The starting design is an antibody Fv, with a heavy chain (HC) and a light chain (LC), modelled against a RelE/ParE family toxin from a type II toxin-antitoxin system of Gammaproteobacteria.

Target: MKTVVETENFEKKSNKIWTESEKEDFITWIAVRYKDGDVISGAQGVRKVRWRQGHSGKSGGVRVIYFNYLDDGEVWLLDIYPKNQQDNIKPTDAKKLKGDAK

Starting design: VH: QVQLQQPGAELVKPGASVKLSCKASGYTFTDSDMNWVKQRPGQGLEWIGNINPRYGSTNYNEKFKRKATLTVDTSSSTAYMQLSSLTSDDSAVYYCVRTGYSHLSLDYWGQGTLVTVSA VL: DIVMTQAAPSVSVTPGESVSISCRSSKSFVHRRFGILIYWFLQRPGQSPQLLIYRASNRYSGVPDRFSGSGSGTAFTLRISRVEAEDVGVYYCLQIYGETYTFGAGTKLELK

In silico complex, binder last:
């Protein structure tokens, strides 16, 4: 079970998308399931995972972009966006998010 | 209300396999891991493993890695555990139980399926 | 590997009195965000286990306040005050460590 770190970008965007309770549910889940997200090809190990945007199970949901730092046991939450606004992140953008997060 | 429905009993022969089912309702099936727990008659609880229904990924207790196979069918909200090469040691009640992430806990349990392995 | 030890296989208590049930983990762990991942369950005769205490000291919804959990490090306690007949059963502790769930062997509560 990993320590989860929010970047400033993720914190700002997730606060507009999720209630506090929904965000805590996701953070609890990703701390356990960080290996399950899809690796974004060409993005140096950056991963994406799908999650809900509410309790209703509405189609759309959100995508969360994250990276698992193997050496320090941390999972860094890099970005989040509603699926209905963006289907796929470009690999070059995902790589930049990782680089900018340090 | 959250419910995990399991068949009451399965009678199987030694050396065969059995596939146990756990039908979930009252929550979004893909939001919670499904765990399986073994309890022999008059004995304690043993965690077998779990599955993430969203992605199909599994974690197993090493003791059960070669005994149990966990799968899901998301269209029917049903989790499955297949037990292979059955022996009398596999005679037990098998529970499905979800991981609720609001409390990071095993919060809802099925009623269990009694598996009896006999000739 | 984690070992969870419940040293007492059974405890007896007079109705209306208090009892404590102990659990020891072979490995101490406190998660920075989630705290202590120790859990308590009751299995009444003929029933499935039910969650009582999550993350060491938090009562699950609908659990009476006469149940309380405590402990730190490797030693944990479930306290039951004003024991009632419905409290009879087997109490299990659980630790979540990494991706692994480990139960104790259980402690049977009996009425005198």
């Amino acid at each position: 079970m990993k320590t989860v770190v929010e970047t400033e970008n993720f914190e700002k965007k997730s606060n507009k998308i999720w209630t506090e309770s929904e965000k805590e549910d996701f953070i609890t889940w990703i701390a356990v399931r960080y290996k399950d997200g899809d690796v974004i090809s060409g993005a140096q190990g950056v991963r994406k995972v799908r999650w809900r945007q509410g309790h209703s199970g509405k189609s759309g949901g959100v995508r969360v972009i994250y990276f698992n730092y193997l050496d320090d046991g941390e999972v860094w939450l890099l970005d989040i966006y509603p699926k209905n606004q963006q289907d796929n992140i470009k690999p070059t953008d995902a790589k930049k998010l990782k680089g900018d997060a340090k | 209300q959250v419910q995990l429905q399991q068949p009451g009993a399965e009678l199987v022969k030694p050396g065969a396999s059995v596939k146990l089912s756990c039908k979930a309702s009252g929550y979004t099936f893909t939001d919670s891991d499904m765990n399986w727990v073994k309890q022999r008659p008059g004995q304690g609880l043993e965690w077998i493993g779990n599955i993430n229904p969203r992605y199909g990924s599994t974690n197993y207790n090493e003791k059960f890695k070669r005994k149990a196979t966990l799968t899901v069918d998301t269209s029917s909200s049903t989790a499955y555990m297949q037990l292979s090469s059955l022996t009398s040691d596999d005679s037990a009640v098998y529970y499905c139980v979800r991981t609720g992430y609001s409390h990071l806990s095993l919060d809802y349990w099925g009623q269990g399926t009694l598996v009896t392995v006999s000739a | 590997d984690i070992v969870m030890t419940q040293a007492a296989p059974s405890v007896s208590v007079t109705p209306g009195e208090s009892v404590s049930i102990s659990c020891r983990s072979s490995k101490s762990f406190v998660h920075r965000r989630f705290g202590i991942l120790i859990y308590w369950f009751l299995q009444r005769p003929g029933q499935s286990p039910q969650l009582l205490i999550y993350r060491a000291s938090n009562r699950y919804s609908g659990v009476p306040d006469r149940f309380s959990g405590s402990g730190s490090g490797t030693a944990f306690t479930l306290r039951i005050s004003r024991v009632e007949a419905e409290d009879v059963g087997v109490y299990y502790c659980l630790q979540i460590y990494g991706e692994t769930y480990t139960f104790g062997a259980g402690t049977k509560l009996e009425l005198k």

Numbering runs sequentially along each chain, without an antibody scheme. The Fv sits over a target helix, with HC Tyr101 and Leu104 of CDR-H3 against its middle, around Thr28. To one side, HC Asp33 forms a salt bridge with target Arg33, and CDR-H2 reaches target Asp36 and the strand carrying Val49 and Arg50. To the other, CDR-L1 covers target Met1 and reaches Glu24. All structures and outcomes here are computed rather than measured, with each swap's effect inferred from a predicted interface.

## HC N59I

Is the predicted effect of HC N59I on affinity enhancing, neutral or detrimental? Neutral. In CDR-H2, Asn59 only grazes target Arg33, whereas isoleucine rests against it, and HC Ser57 gains a hydrogen bond to the same arginine. A nonpolar side chain can suit arginine's carbon stem, but the added contact brings no clear benefit, and the starting design stays.

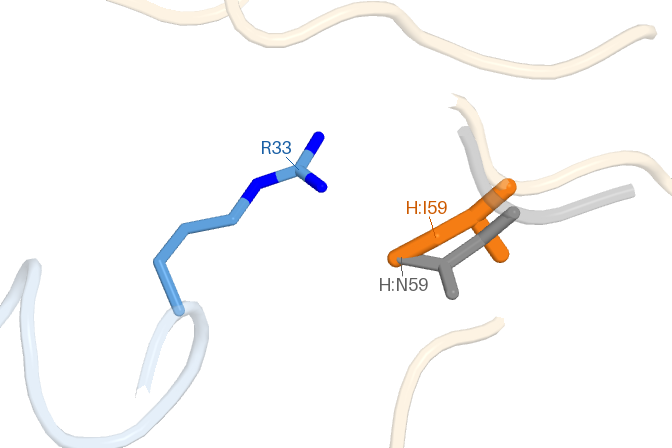
HC N59I beside target Arg33, with the old side chain gray, the new one orange and the target's residues blue. These views use one predicted model apiece and draw its polar contacts as dashes; the description keeps to bonds found in a majority of the models.

## LC L37M

Does the LC L37M design retain less predicted affinity than the starting design? No, it holds more. Both side chains lie against target Met1 from CDR-L1, but flexible, unbranched methionine may fit it better. LC Phe29 also meets Met1, and HC Ser57 gains a hydrogen bond to target Arg33, although HC Asp31 loses its salt bridge to target Arg52. The swap is carried forward.

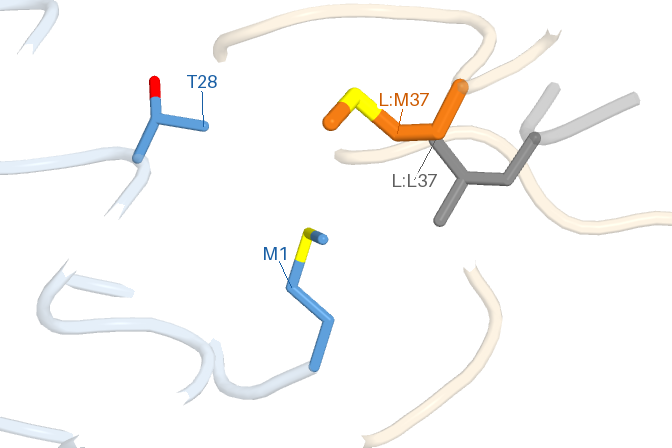
LC L37M with target Met1 and Thr28.

## HC Y55F

Would HC Y55F be a gain or a loss for predicted binding? A large loss. Tyr55 in CDR-H2 leans on target Val49 and hydrogen bonds to the backbone of Arg50. Phenylalanine keeps the ring but lacks the hydroxyl, and the Fv can no longer be placed reliably. This suggests that the hydroxyl helps fasten the loop to the target strand.

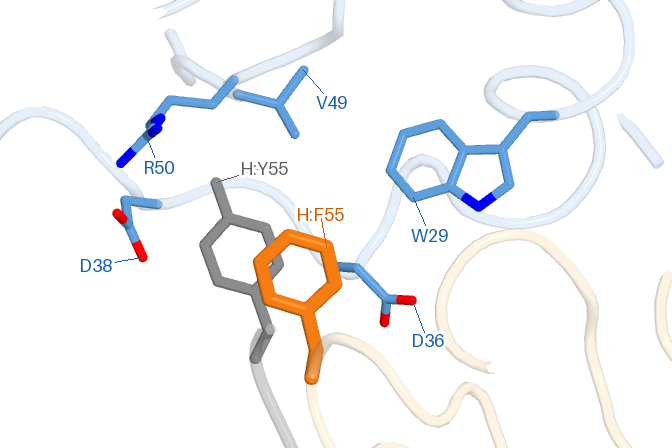
HC Y55F among target Trp29, Asp36, Asp38, Val49 and Arg50.

## HC D33P

Could HC D33P give the binder a tighter hold? No, a far looser hold is predicted. Asp33 in CDR-H1 pairs with the positive charge of target Arg33, and with proline no dependable binding arrangement emerges. Proline removes the charge and constrains the backbone, so either change could be responsible.

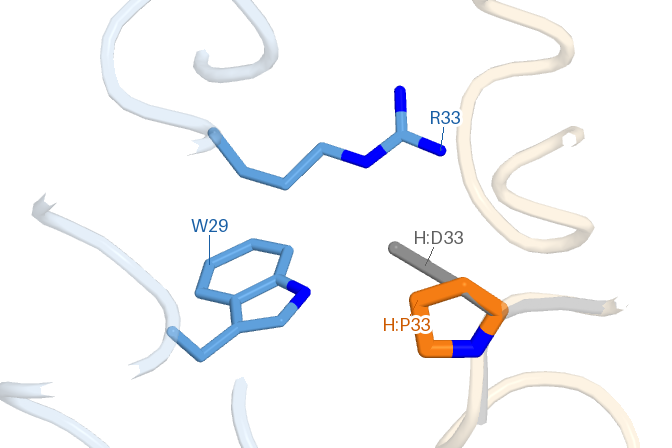
HC D33P laid onto the earlier design's pose, near target Trp29 and Arg33.

## LC G98I

What's the verdict on LC G98I? Unfavourable, with much weaker predicted binding. Gly98 in CDR-L3 only brushes target Met1 and Val32, yet isoleucine leaves the Fv's placement uncertain. There may be no room for a branched side chain, or the loop may need a backbone shape that glycine adopts easily.

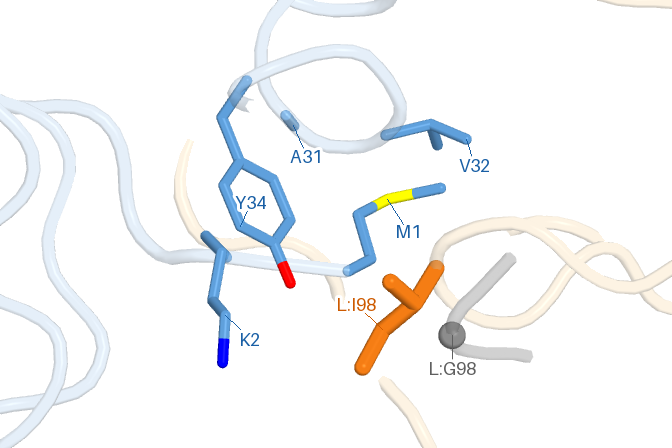
LC G98I overlaid on the earlier design's pose, with target Met1, Lys2, Ala31, Val32 and Tyr34.

## LC F29L

Which word fits the modelled binding of LC F29L, stronger or weaker? Neither; it about equals the best design so far. Phe29 in CDR-L1 touches target Met1, while leucine makes no lasting target contact. Among other shifts, HC Asp31 regains its salt bridge to target Arg52, which may compensate. The ring seems dispensable, but the swap is not kept.

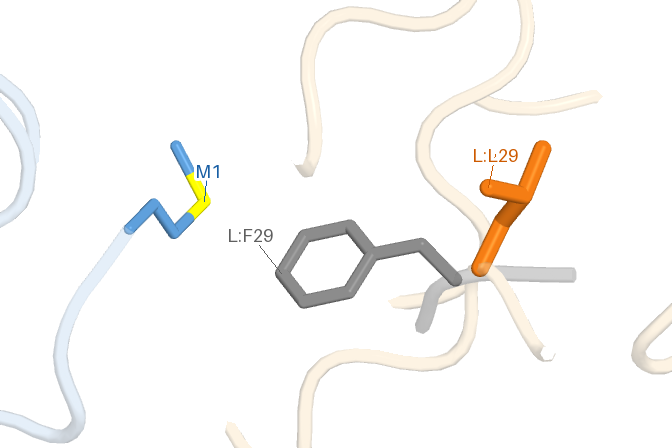
LC F29L and target Met1.

## HC D31P

How would you classify HC D31P for predicted affinity: enhancing, neutral or detrimental? Strongly detrimental. Asp31 in CDR-H1 rests on target Arg52, and the proline design finds no convincing fit. The best design so far already lacks a salt bridge between the two, so a distorted loop is a likelier cause than a lost charge pair.

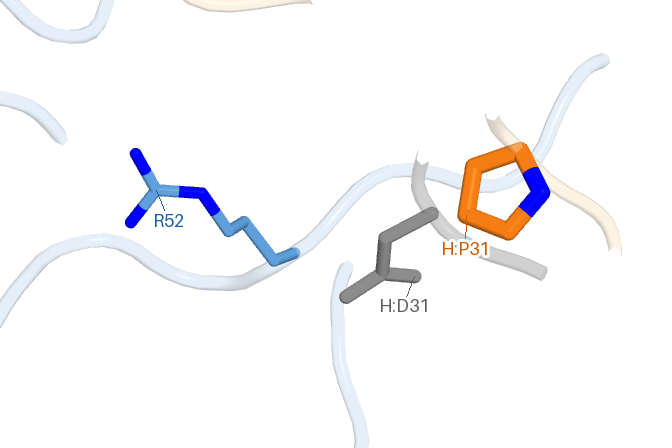
HC D31P next to target Arg52.

## HC L104W

Does the HC L104W design retain less predicted affinity than the best design so far? Yes, far less. Leu104 in CDR-H3 nestles against Thr28 and Trp29 on the target helix. With tryptophan, the complex cannot be modelled with confidence. The double ring is also largely hydrophobic, but it is probably too bulky for this spot.

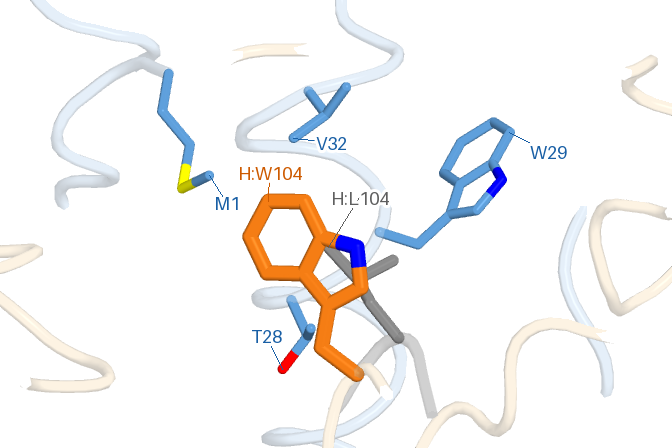
HC L104W with target Met1, Thr28, Trp29 and Val32.

## HC Y55W

Would HC Y55W be a gain or a loss for binding? A large predicted loss. Tyrosine's contacts with target Val49 and the Arg50 backbone give way to an unsettled complex. Tryptophan can donate a hydrogen bond, but from a different place on a larger ring. Together with phenylalanine, it suggests that both tyrosine's shape and its hydroxyl matter.

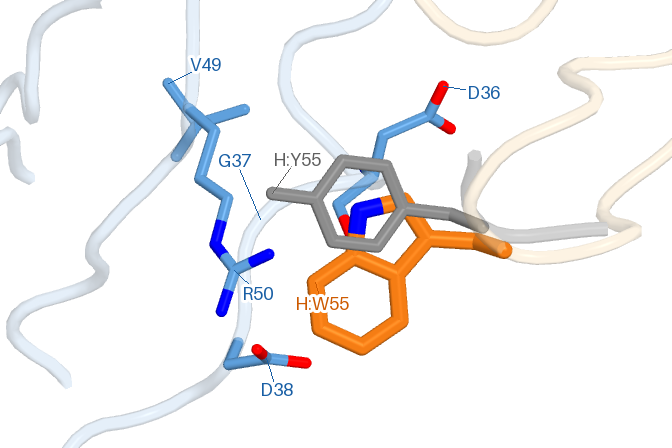
HC Y55W laid onto the earlier design's pose, among target Asp36, Gly37, Asp38, Val49 and Arg50.

## HC N59I with LC Met37 present

Could HC N59I tighten the hold now that LC L37M is in place? Yes, a far tighter hold is predicted, and the swap is kept. Isoleucine again turns a glancing contact with target Arg33 into close packing. This time HC Asp33 also settles against that arginine and hydrogen bonds to target Trp29, despite nearing the like charge of target Asp36.

Better seating around the arginine may explain the gain. LC Met37 is the only sequence difference from the earlier, neutral attempt, so the benefit appears to depend on it, though the contacts do not show how.

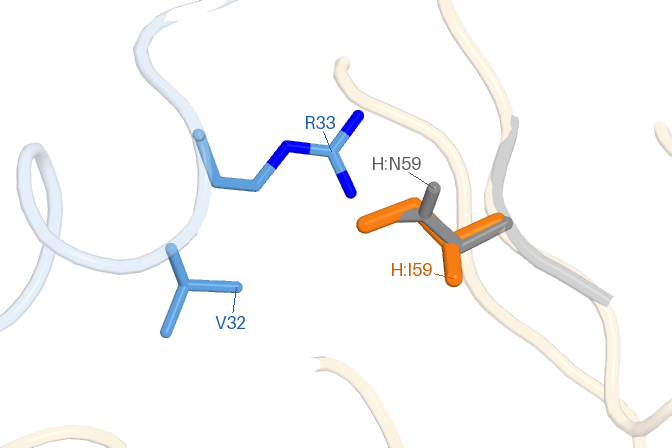
HC N59I with target Val32 and Arg33.

## HC Y55F with HC Ile59 present

What's the verdict on HC Y55F in this new setting? Unfavourable, with predicted binding again much weaker. Tyrosine here lies against target Asp36 and Val49 and still bonds to the Arg50 backbone, while phenylalanine yields no trustworthy placement. The gain elsewhere in CDR-H2 apparently cannot make up for the missing hydroxyl.

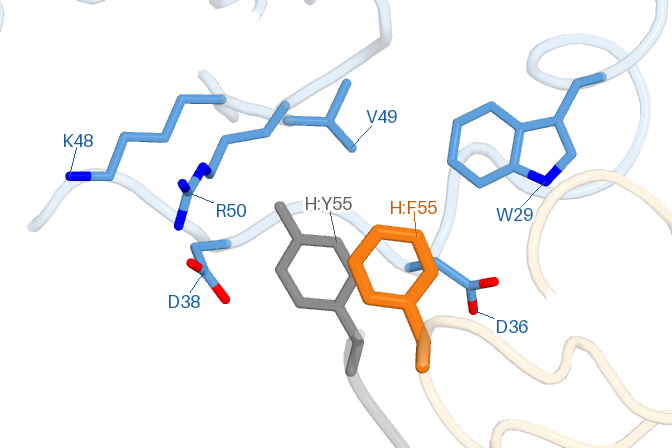
HC Y55F with target Trp29, Asp36, Asp38, Lys48, Val49 and Arg50.

## LC I96V

Is the expected binding of the LC I96V design stronger or weaker? Much weaker. Ile96 in CDR-L3 presses against target Met1, which valine, one carbon smaller, scarcely reaches. HC Asp33 also loses its packing against target Arg33. A gap beside the methionine may loosen the fit across both chains.

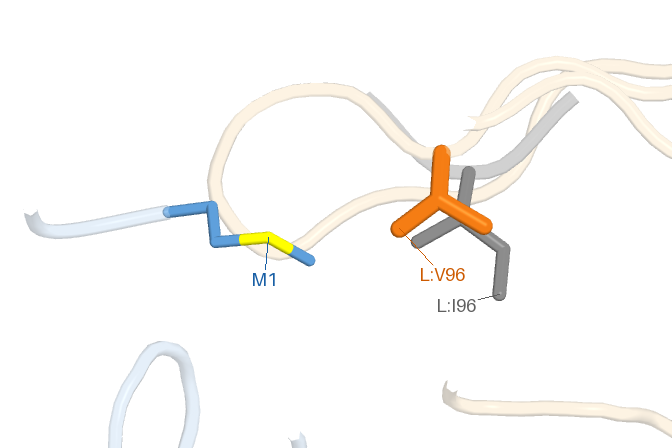
LC I96V beside target Met1.

## HC L104V

Is HC L104V enhancing, neutral or detrimental for computed affinity? Detrimental, by a wide margin. Leucine reaches target Thr28 and Trp29, whereas the valine design has no reliable bound position. Valine is shorter and branches closer to the backbone. Since larger tryptophan also fares badly, this site seems to select for size and shape as well as hydrophobicity.

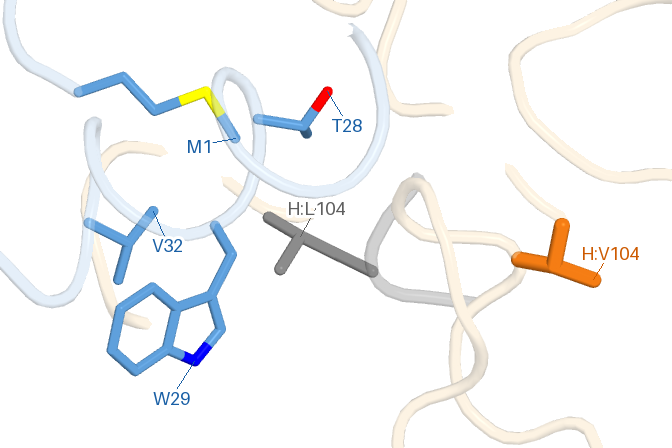
HC L104V overlaid on the earlier design's pose, with target Met1, Thr28, Trp29 and Val32.

## HC S102F

Does the HC S102F design retain less predicted affinity than the best design so far? No, it holds more, and the swap is carried forward. At this CDR-H3 position, serine and phenylalanine both merely skim target Asp25, and with the swap LC His31 loses its hydrogen bond to the backbone of target Lys2. The contacts do not explain the improvement.

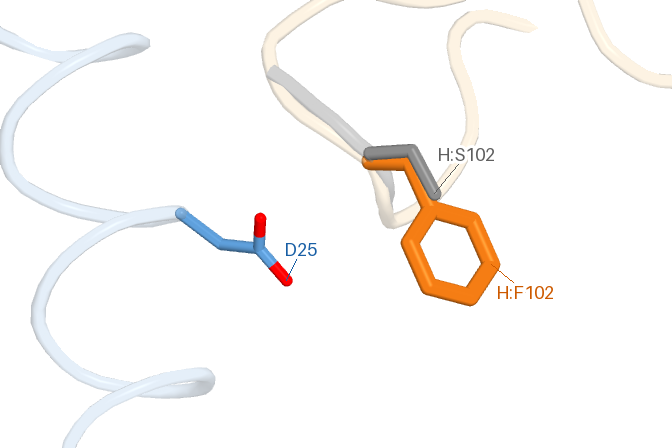
HC S102F near target Asp25.

## LC R33S

Would LC R33S be a gain or a loss for modelled binding? A loss. LC Arg33 in CDR-L1 forms salt bridges with target Glu6 and Glu24 and lies along Ile27. Short, uncharged serine makes only faint contact with target Val4 and Ile27. LC His31 recovers its bond to target Lys2, but HC His103 loses one to target Thr28. The acidic pair probably favors a long, positive partner, and arginine stays.

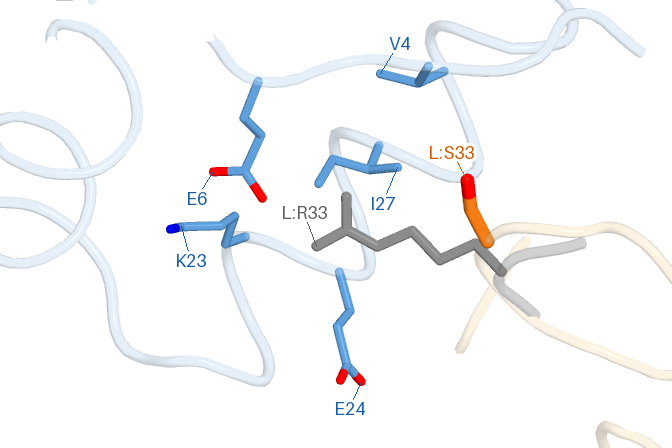
LC R33S among target Val4, Glu6, Lys23, Glu24 and Ile27.

## What the target wants

The best design overall is LC L37M + HC N59I + HC S102F. Its interface is modelled with confidence, and it is predicted to bind far better than the start.

Final design: VH: QVQLQQPGAELVKPGASVKLSCKASGYTFTDSDMNWVKQRPGQGLEWIGNINPRYGSTIYNEKFKRKATLTVDTSSSTAYMQLSSLTSDDSAVYYCVRTGYFHLSLDYWGQGTLVTVSA VL: DIVMTQAAPSVSVTPGESVSISCRSSKSFVHRRFGIMIYWFLQRPGQSPQLLIYRASNRYSGVPDRFSGSGSGTAFTLRISRVEAEDVGVYYCLQIYGETYTFGAGTKLELK

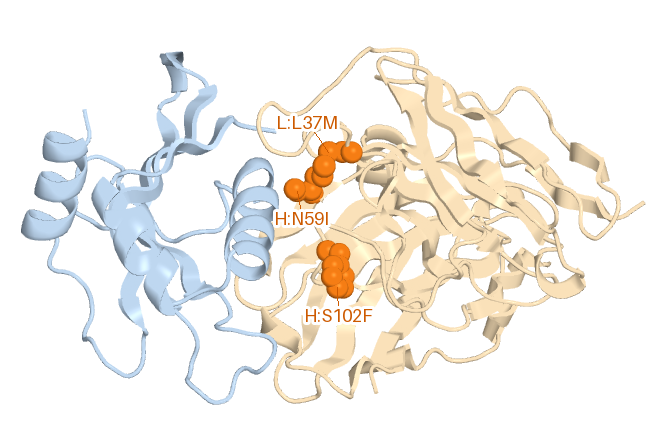
The whole final complex, with the target pale blue, the binder pale orange and the side chains that differ from the start as orange spheres.

Around target Arg33, the predictions favor a negative charge supported by nonpolar packing, supplied by HC Asp33 and Ile59, with hydrogen bonds from HC Asn50 and Ser57. At the target strand they favor HC Tyr55, whose ring and hydroxyl suit Val49 and the Arg50 backbone. Against target Thr28 and Trp29, they favor the medium-sized aliphatic side chain of HC Leu104.

Target Met1 is best served by hydrophobic side chains with enough reach, LC Met37 and Ile96, and target Glu6 and Glu24 by the positive charge of LC Arg33. HC Ile59 belongs together with LC Met37, since its benefit appears only in that company. HC Phe102 is also favored, for reasons that remain unclear.

The predictions argue against proline at HC 31 or 33, another aromatic in place of HC Tyr55, enlarging or shortening HC Leu104, trimming LC Ile96, adding bulk at LC Gly98, and giving up the salt bridges of LC Arg33.